An arginine, long and positively charged, stands out among the small threonine, alanine and valine side chains on a stretch of β-strands in adenylosuccinate synthase from Methylobacteriaceae. That surface is the target for a helical, 91-residue minibinder.

Target sequence: MKTHAIPLFLALSLATGHVLAHGEAPQAVHGGLVQEAQEMWLELVVKGTEVTVYVLDEARKPVPASQIVGTATVLVGGKSYKVDLSPTGANSVQGTLPVAATSQIVATVSLKIGGKAATARFTNKA

Starting binder: NNELFLSEEEKEELYQLIMNQFFQILDMAQDAPSEREAQRYLRNFRRTLKRYKKMFKEMGIDEEFLSQIDGIIEFIQDVIEDTEEELEASQ

Co-folded model of the target and the binder:
């Protein structure tokens, strides 16, 4: 019989240690989704046809947009769209989708930040 | 004729089941220990999607539904191509 408190107990122990060791992700200050990539923080905002990515470094300081190059790949209505991202704010890059996004967000952002590759994957469905 | 008779609601439910699997794969890829491992998860899921598409086609599911599966496959292909170039450049 394999009634086990052991798997549940081990999962609880790992979760507790993980939380204590890692700290907090930064708050989504632009109303988007936040993911970590290469010890940097990326906030993705998809609104209508606009795809915007805000970048913070490992010290949670804004990364100048002039250092950011990359693309976003977004799934909309069963089709894949790749969008080039260009500087649009102090620490943000933006591109335009050919169709308006829906409420279901599925995207991958691939950036080069000061020559360092950073890839993050975003979904807003659990 | 082999056409599978699904309502629009049933097709939407099936698509969302597939999307839920895709969400899990993307979460695994995000948490992967390396980009190489993340790509391995995505490639394995792409293979699974191709098997689903073949099965659905044999069951007679319409072309519009099959094209939505192709969209997910294309998404995975596009992402792998971008990150594969970056992996090779970093070595």
């Amino acid at each position: 019989m394999k009634t086990h408190a052991i798997p549940l107990f081990l999962a609880l122990s790992l979760a507790t240690g993980h939380v204590l060791a890692h700290g907090e992700a930064p708050q989504a200050v632009h109303g988007g989704l936040v993911q970590e990539a290469q010890e940097m923080w990326l906030e993705l905002v998809v609104k209508g046809t606009e795809v915007t990515v805000y970048v913070l470094d490992e010290a949670r300081k804004p990364v100048p947009a002039s250092q950011i190059v990359g693309t976003a790949t977004v799934l909309v209505g069963g089709k894949s769209y790749k969008v080039d991202l260009s500087p649009t704010g102090a620490n943000s890059v933006q591109g335009t989708l050919p169709v308006a996004a829906t409420s279901q967000i599925v995207a991958t952002v691939s950036l080069k930040i000061g020559g360092k590759a950073a890839t993050a994957r975003f979904t807003n469905k659990a | 004729n082999n056409e599978l008779f699904l309502s629009e609601e049933e097709k939407e439910e099936l698509y969302q089941l597939i999307m839920n699997q895709f969400f899990q794969i993307l979460d695994m890829a995000q948490d992967a220990p390396s980009e190489r491992e993340a790509q391995r998860y995505l490639r394995n899921f792409r293979r699974t999607l191709k098997r689903y598409k073949k099965m659905f086609k044999e069951m007679g599911i319409d072309e519009e539904f099959l094209s939505q599966i192709d969209g997910i496959i294309e998404f995975i292909q596009d992402v792998i191509e971008d990150t594969e170039e970056e992996l090779e450049a970093s070595q």

Every structure and binding outcome here is a computer prediction, not a measurement. Each variant makes replacements in the current lead, the best binder so far.

Q: The first variant is Tyr15→Phe + Phe22→Leu + Gln30→Lys + Glu35→Lys. Binder Tyr15 grazes target Leu75, Phe22 rests on target Val106, Gln30 hydrogen-bonds to target Gln35, and Glu35 forms a salt bridge with target Arg121. True or false: predicted binding changes very little.

A: False; it deteriorates sharply, and no reliable pose emerges. Lysines near target Arg121 plausibly repel it, though no replacement is tested alone.

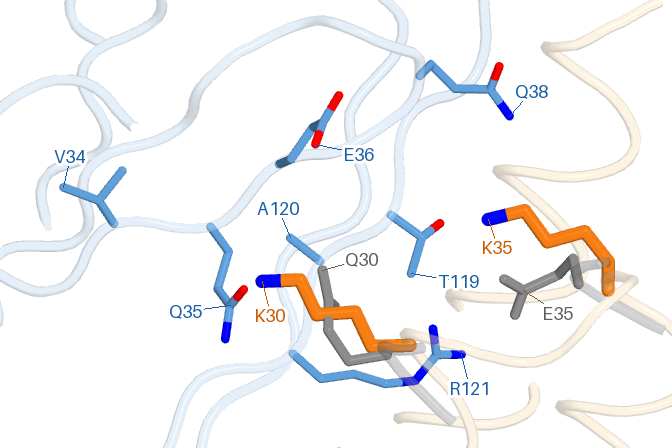
Gln30→Lys and Glu35→Lys overlaid on the earlier pose, with old side chains gray, new ones orange, and target residues, including Gln35 and Arg121, blue. Each close-up shows one of several predicted models, with close polar atoms joined by dashes; the text goes by what most predictions agree on, which may be fewer bonds.

Q: Would Phe23→Tyr + Gln30→Glu + Glu74→Tyr + Phe75→Gln be a step backward? In order, the old residues meet target Val106, Gln35, Ser80, and a patch around Thr73, Leu75 and Val106.

A: Yes, predicted binding worsens greatly, leaving the binder's placement uncertain. Polar glutamine may be a poor substitute for a ring on that largely nonpolar patch.

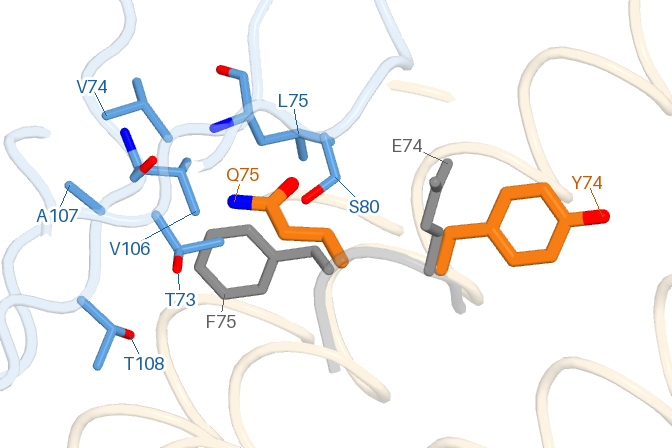
Phe75→Gln and Glu74→Tyr overlaid near target Leu75, Ser80 and Val106.

Q: Which direction does binding move with Asp27→Leu + Ala29→Phe + Gln68→Lys + Phe75→Leu? Binder Asp27 and Gln68 skim target Thr123 and Gly78, Ala29 lies against target Arg121, and Phe75 covers its patch.

A: Steeply downward in the prediction, with no dependable pose. Leucine may underfill the patch, or the new ring may crowd target Arg121.

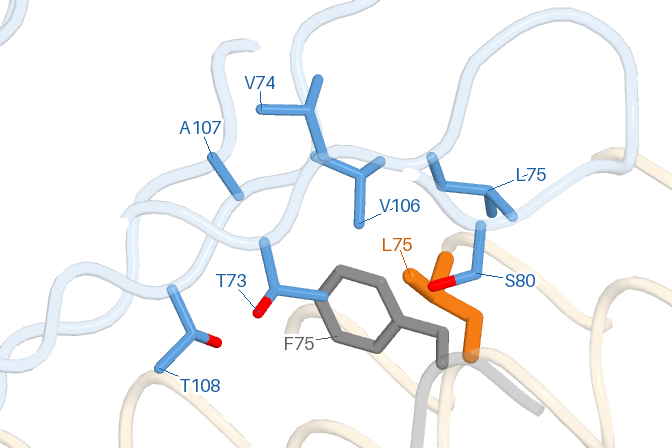
Phe75→Leu overlaid near target Thr73, Leu75 and Val106.

Q: Is Glu35→Ile + Ile72→Phe + Glu74→Asp + Val79→Ile expected to increase affinity? The old residues respectively pair with target Arg121, brush Leu75, touch Ser80, and rest on Thr73 and Thr108.

A: No; little change is expected. The pose shifts, and binder Phe72 settles against target Leu75 and Gly78. New packing may offset the lost salt bridge and hydrogen bonds.

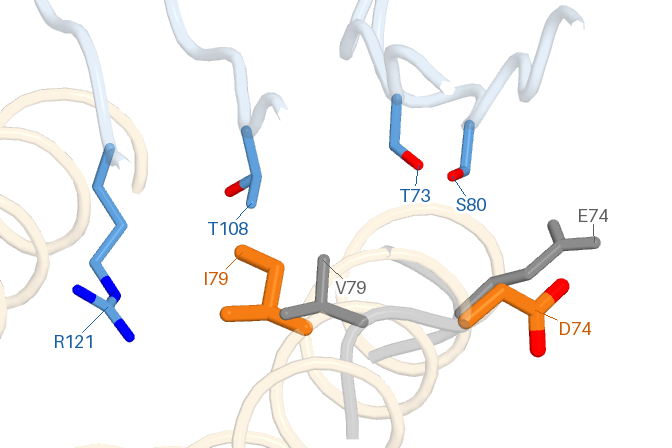
Val79→Ile and Glu74→Asp beside target Thr73, Ser80 and Thr108.

Q: Does Glu35→Gln + Ala38→Ser + Phe75→Ile + Glu86→Gly improve complementarity? Binder Glu35 pairs with target Arg121, which Ala38 grazes; Phe75 covers its patch, and Glu86 touches target Ala117.

A: No, modelled binding is far worse, without a trustworthy pose. Removing binder Phe75 again accompanies a collapse, suggesting that hydrophobicity alone is insufficient there.

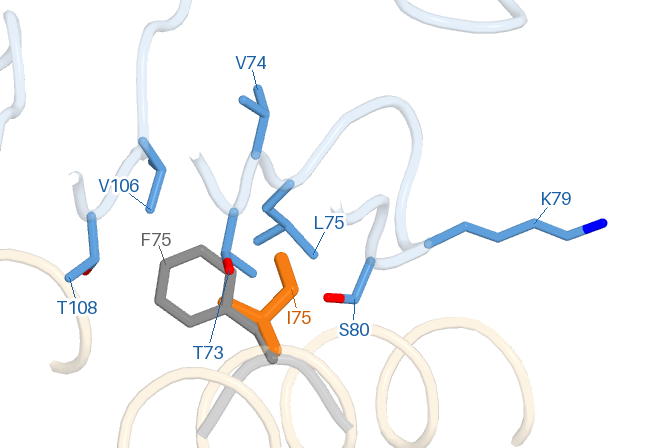
Phe75→Ile overlaid near target Thr73, Leu75 and Val106.

Q: True or false: Phe23→Tyr + Phe75→Trp + Thr83→His + Glu86→Phe makes a weaker binder. The old residues' target partners include Gln104, Leu75, Thr119 and Ala117, respectively.

A: False; predicted binding barely shifts. Binder Trp75 covers the patch and hydrogen-bonds to the backbone of target Thr73, while Phe86 reaches target Lys112. The patch apparently accepts a larger aromatic group.

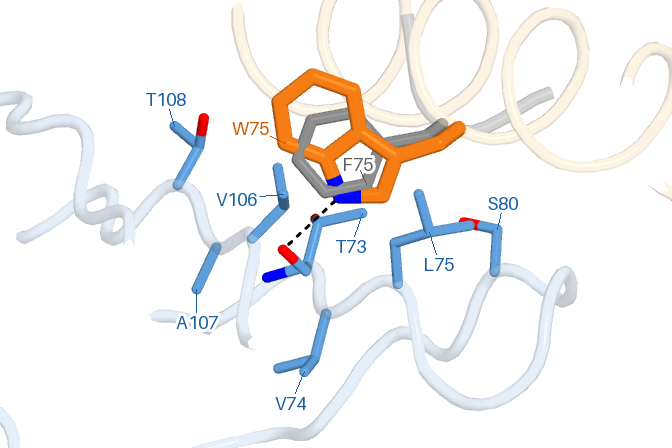
Phe75→Trp beside target Thr73, Leu75 and Val106.

Q: Binder Asp27 lightly touches target Thr123. True or false: compared with the current lead, Asp27→Asn changes binding very little.

A: True, as computed. Asparagine only skims target Thr123, Lys125 and Ala126, so the charge seems unimportant here.

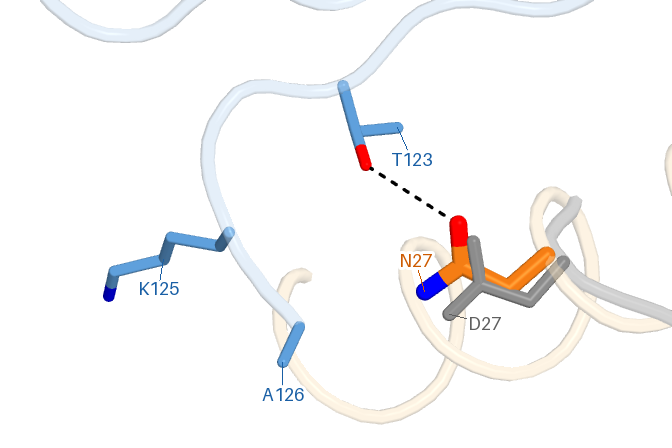
Asp27→Asn beside target Thr123, Lys125 and Ala126.

Q: Binder Gln16 hydrogen-bonds to target Gln104. Would Gln16→Thr be a step backward?

A: No, the prediction is more like standing still. The shorter threonine makes no lasting contact; perhaps water substitutes for the bond at little cost.

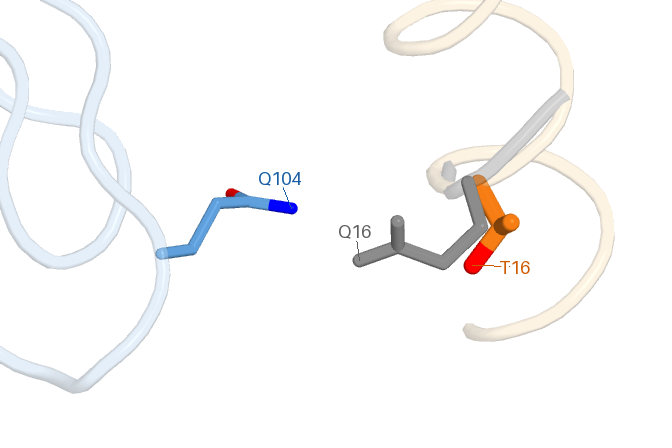
Gln16→Thr with target Gln104.

Q: Which direction does binding move with Glu35→Asp + Leu42→Phe + Glu74→Ala + Glu86→Trp? Binder Glu35 pairs with target Arg121, which Leu42 brushes, while Glu74 and Glu86 touch target Ser80 and Ala117.

A: Downward, the prediction says. Binder Trp86 reaches target Val69 and Lys112, but the pose shifts, the salt bridge goes, and binder Leu26, Ala29 and Thr83 lose packing. Losing that bridge was tolerated earlier, so the combined losses may be responsible.

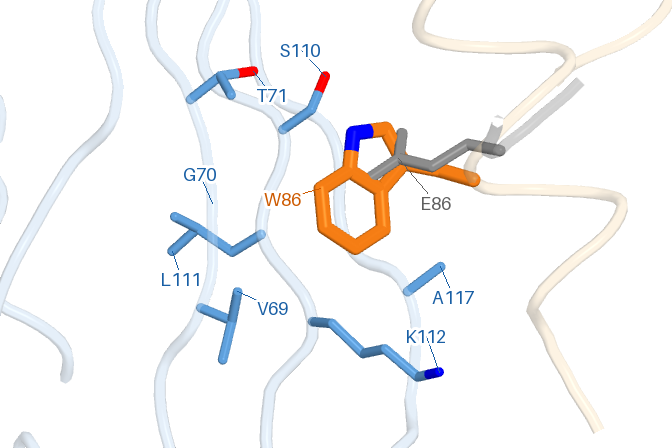
Glu86→Trp beside target Val69, Ser110 and Lys112.

Q: Binder Phe23 lies across target Gln104, Val106, Thr123 and Lys125. Is Phe23→Ala expected to increase affinity?

A: Yes, an increase is expected, and this variant replaces the starting binder as the current lead. Alanine keeps only target Thr123 and Lys125. The contacts do not explain the gain, though a small side chain may let the helix sit more comfortably.

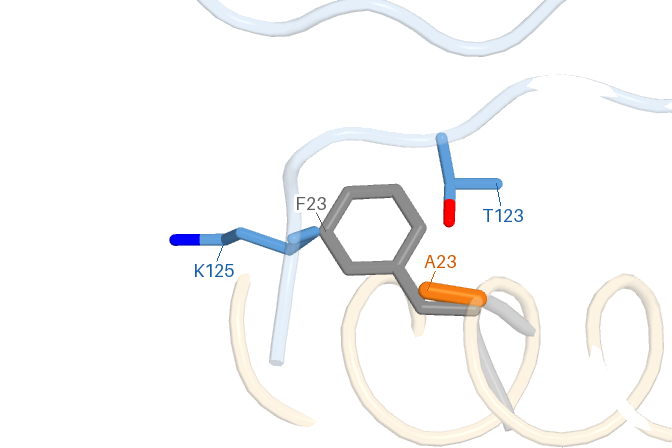
Phe23→Ala beside target Thr123 and Lys125, with the old binder overlaid on the new pose.

Q: Does Phe22→Leu + Asp78→Val + Thr83→Val + Glu86→Val improve complementarity? Binder Phe22 rests on target Leu75 and Val106, Asp78 grazes target Thr73, and Thr83 and Glu86 both contact target Thr119.

A: Yes, predicted binding improves, and all four replacements join the current lead. In a shifted pose, binder Val78 meets target Thr73, Val86 nestles against target Gln38 and Ala117 through Thr119, and Leu22 and Val83 make only glancing contact. Binder Gln30 and Glu35 gain hydrogen bonds to target Arg121 and Gln38. Compact valines plausibly suit this methyl-rich surface, but none can be credited alone.

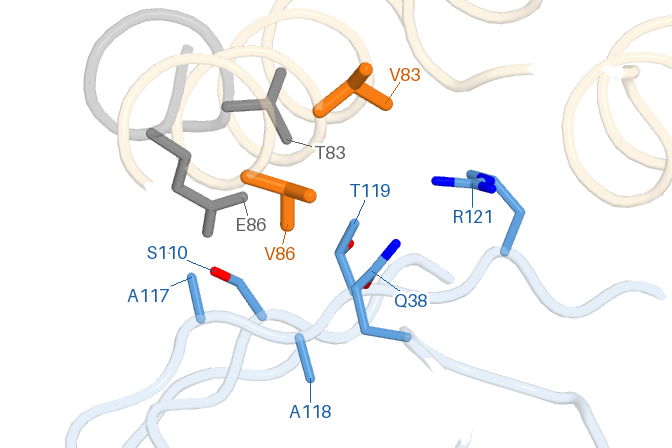
Glu86→Val and Thr83→Val beside target Gln38, Ala117 and Thr119.

Q: Binder Ile72 brushes target Leu75 and Gly78. True or false: Ile72→Val makes a weaker binder.

A: False; computed binding hardly moves. Valine brushes the same residues, so the extra carbon probably contributed little.

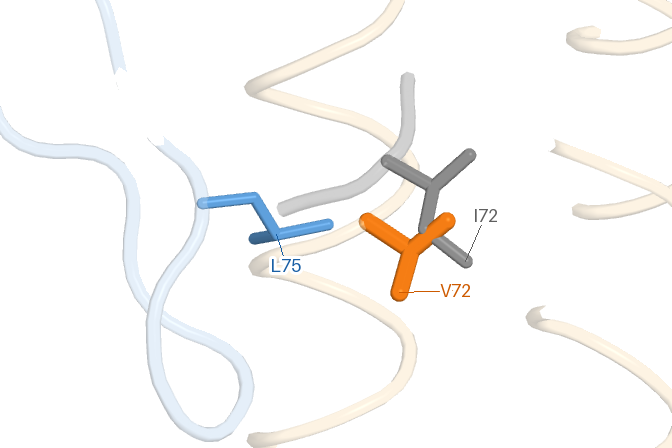
Ile72→Val with target Leu75.

Q: Binder Gln30 lies against target Gln35 and hydrogen-bonds to target Arg121 and the Glu36 backbone. True or false: Gln30→Asn changes binding very little.

A: True, by prediction. The shorter amide loses target Glu36 but keeps its bonds to Arg121, which may suffice.

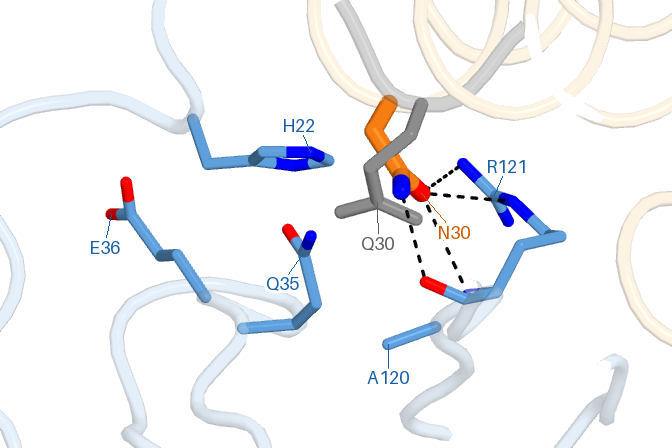
Gln30→Asn beside target Gln35, Glu36 and Arg121.

Q: Would Glu3→Tyr + Glu10→Asp + Gln21→Lys + Phe75→Lys be a step backward? Of these binder residues, only Phe75 steadily contacts the target, around Leu75 and Val106.

A: Yes, predicted binding worsens drastically, and no convincing pose remains. Burying a charge on the nonpolar patch is the likeliest cause, although the other replacements could affect the fold.

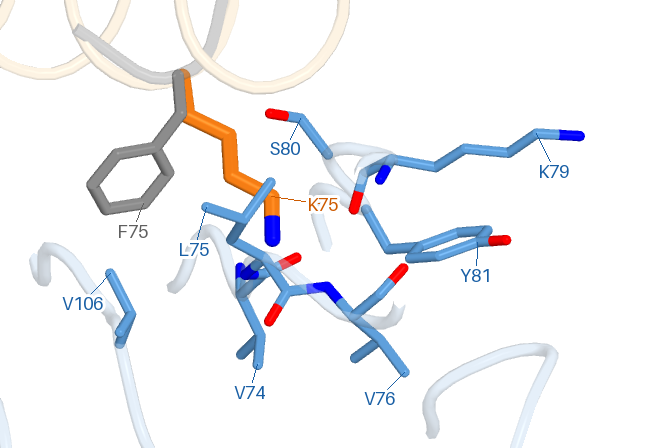
Phe75→Lys overlaid near target Leu75, Ser80 and Val106.

Q: Binder Asp82 hydrogen-bonds to target Thr108 and touches target Ser110. Which direction does binding move with Asp82→Ser?

A: Nowhere; the prediction stays flat. Serine meets target Thr119 instead, and binder Glu85 loses its packing against target Lys112. These contacts appear exchangeable.

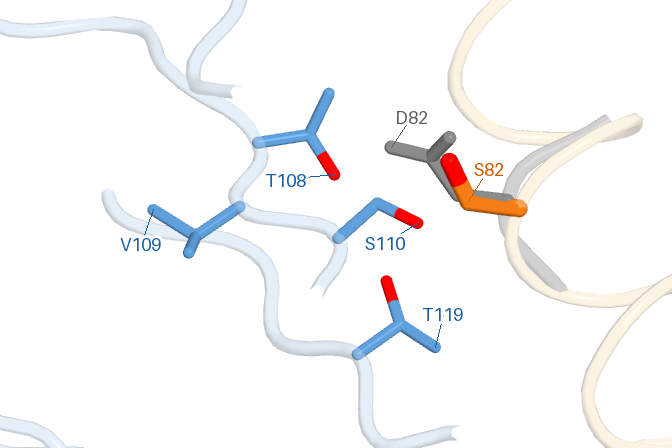
Asp82→Ser beside target Thr108, Ser110 and Thr119.

Q: Is Leu14→Trp + Asp27→Ser + Glu74→Gln + Val78→Ile expected to increase affinity? Binder Leu14 has no steady partner, Asp27 now pairs with target Lys125, and Glu74 and Val78 touch target Ser80 and Thr73.

A: No; essentially no change is expected. Binder Ile78 keeps target Thr73, and Trp14 reaches target Ile6 and Leu10. That gain may balance losing the salt bridge and binder Gln16's hydrogen bond.

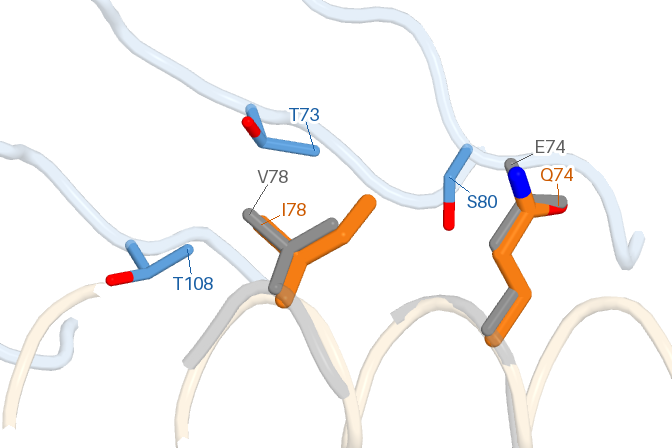
Val78→Ile and Glu74→Gln beside target Thr73, Ser80 and Thr108.

Q: Does Gln30→Gly + Asp31→Tyr + Thr48→Phe + Phe75→Tyr improve complementarity? Binder Gln30 bonds to target Glu36 and Arg121, Phe75 covers its patch, and the others lack steady partners.

A: No, modelled binding is much worse. Binder Tyr75 still covers the patch, but Gly30 loses glutamine's hydrogen bonds, Glu35 loses its bonds to target Gln38 and Arg121, and Asp82 its bond to target Thr108. The broken polar network may be responsible, though burying tyrosine's hydroxyl could also carry a cost.

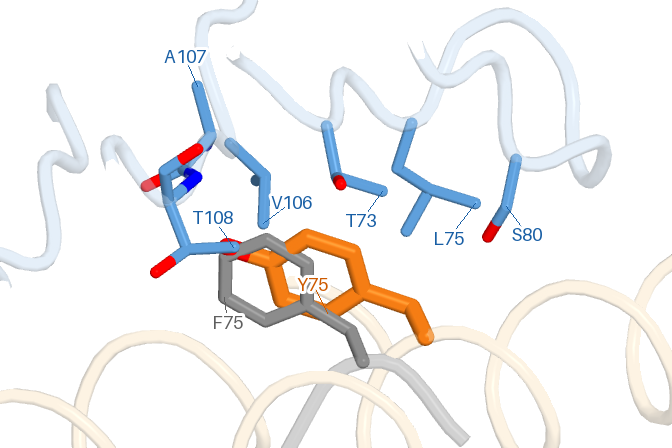
Phe75→Tyr beside target Leu75, Ala107 and Thr108.

Q: Binder Glu64 makes no lasting target contact. True or false: Glu64→Ala makes a weaker binder.

A: False; predicted binding is about the same, although the pose shifts. Alanine also stays clear of the target, which probably explains why.

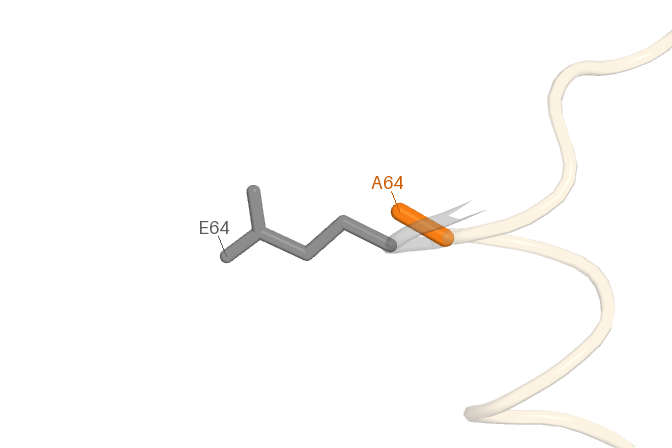
Glu64→Ala, with no target residue close enough to draw.

The best design overall carries Phe22→Leu + Phe23→Ala + Asp78→Val + Thr83→Val + Glu86→Val. Its interface is confidently modelled, and it is predicted to bind better than the starting binder.

Final binder: NNELFLSEEEKEELYQLIMNQLAQILDMAQDAPSEREAQRYLRNFRRTLKRYKKMFKEMGIDEEFLSQIDGIIEFIQVVIEDVEEVLEASQ

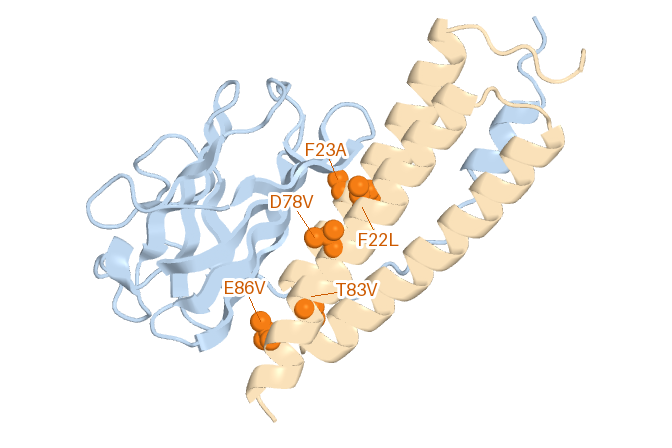
The final complex, with the target pale blue, the binder pale orange, and side chains that differ from the start as orange spheres.

The predictions favor an aromatic ring at binder position 75, over target Thr73, Leu75 and Val106 through Thr108. Phenylalanine serves, and tryptophan is tolerated. Variants with glutamine, leucine, isoleucine, lysine or even tyrosine there fare far worse, though always alongside other replacements. Around target Arg121, they favor an amide at binder position 30, either glutamine or asparagine, supported by Glu35, whose salt bridge is not indispensable.

Elsewhere on the binder, they favor alanine over phenylalanine at 23, the only gain traced to a single replacement, and valines at 78, 83 and 86 with leucine at 22 as a group. Positions 16, 27, 64, 72 and 82 tolerate the modest changes tried. The apparent things to avoid are removing the ring at 75, stripping the amide from 30, and placing positive charges beside target Arg121.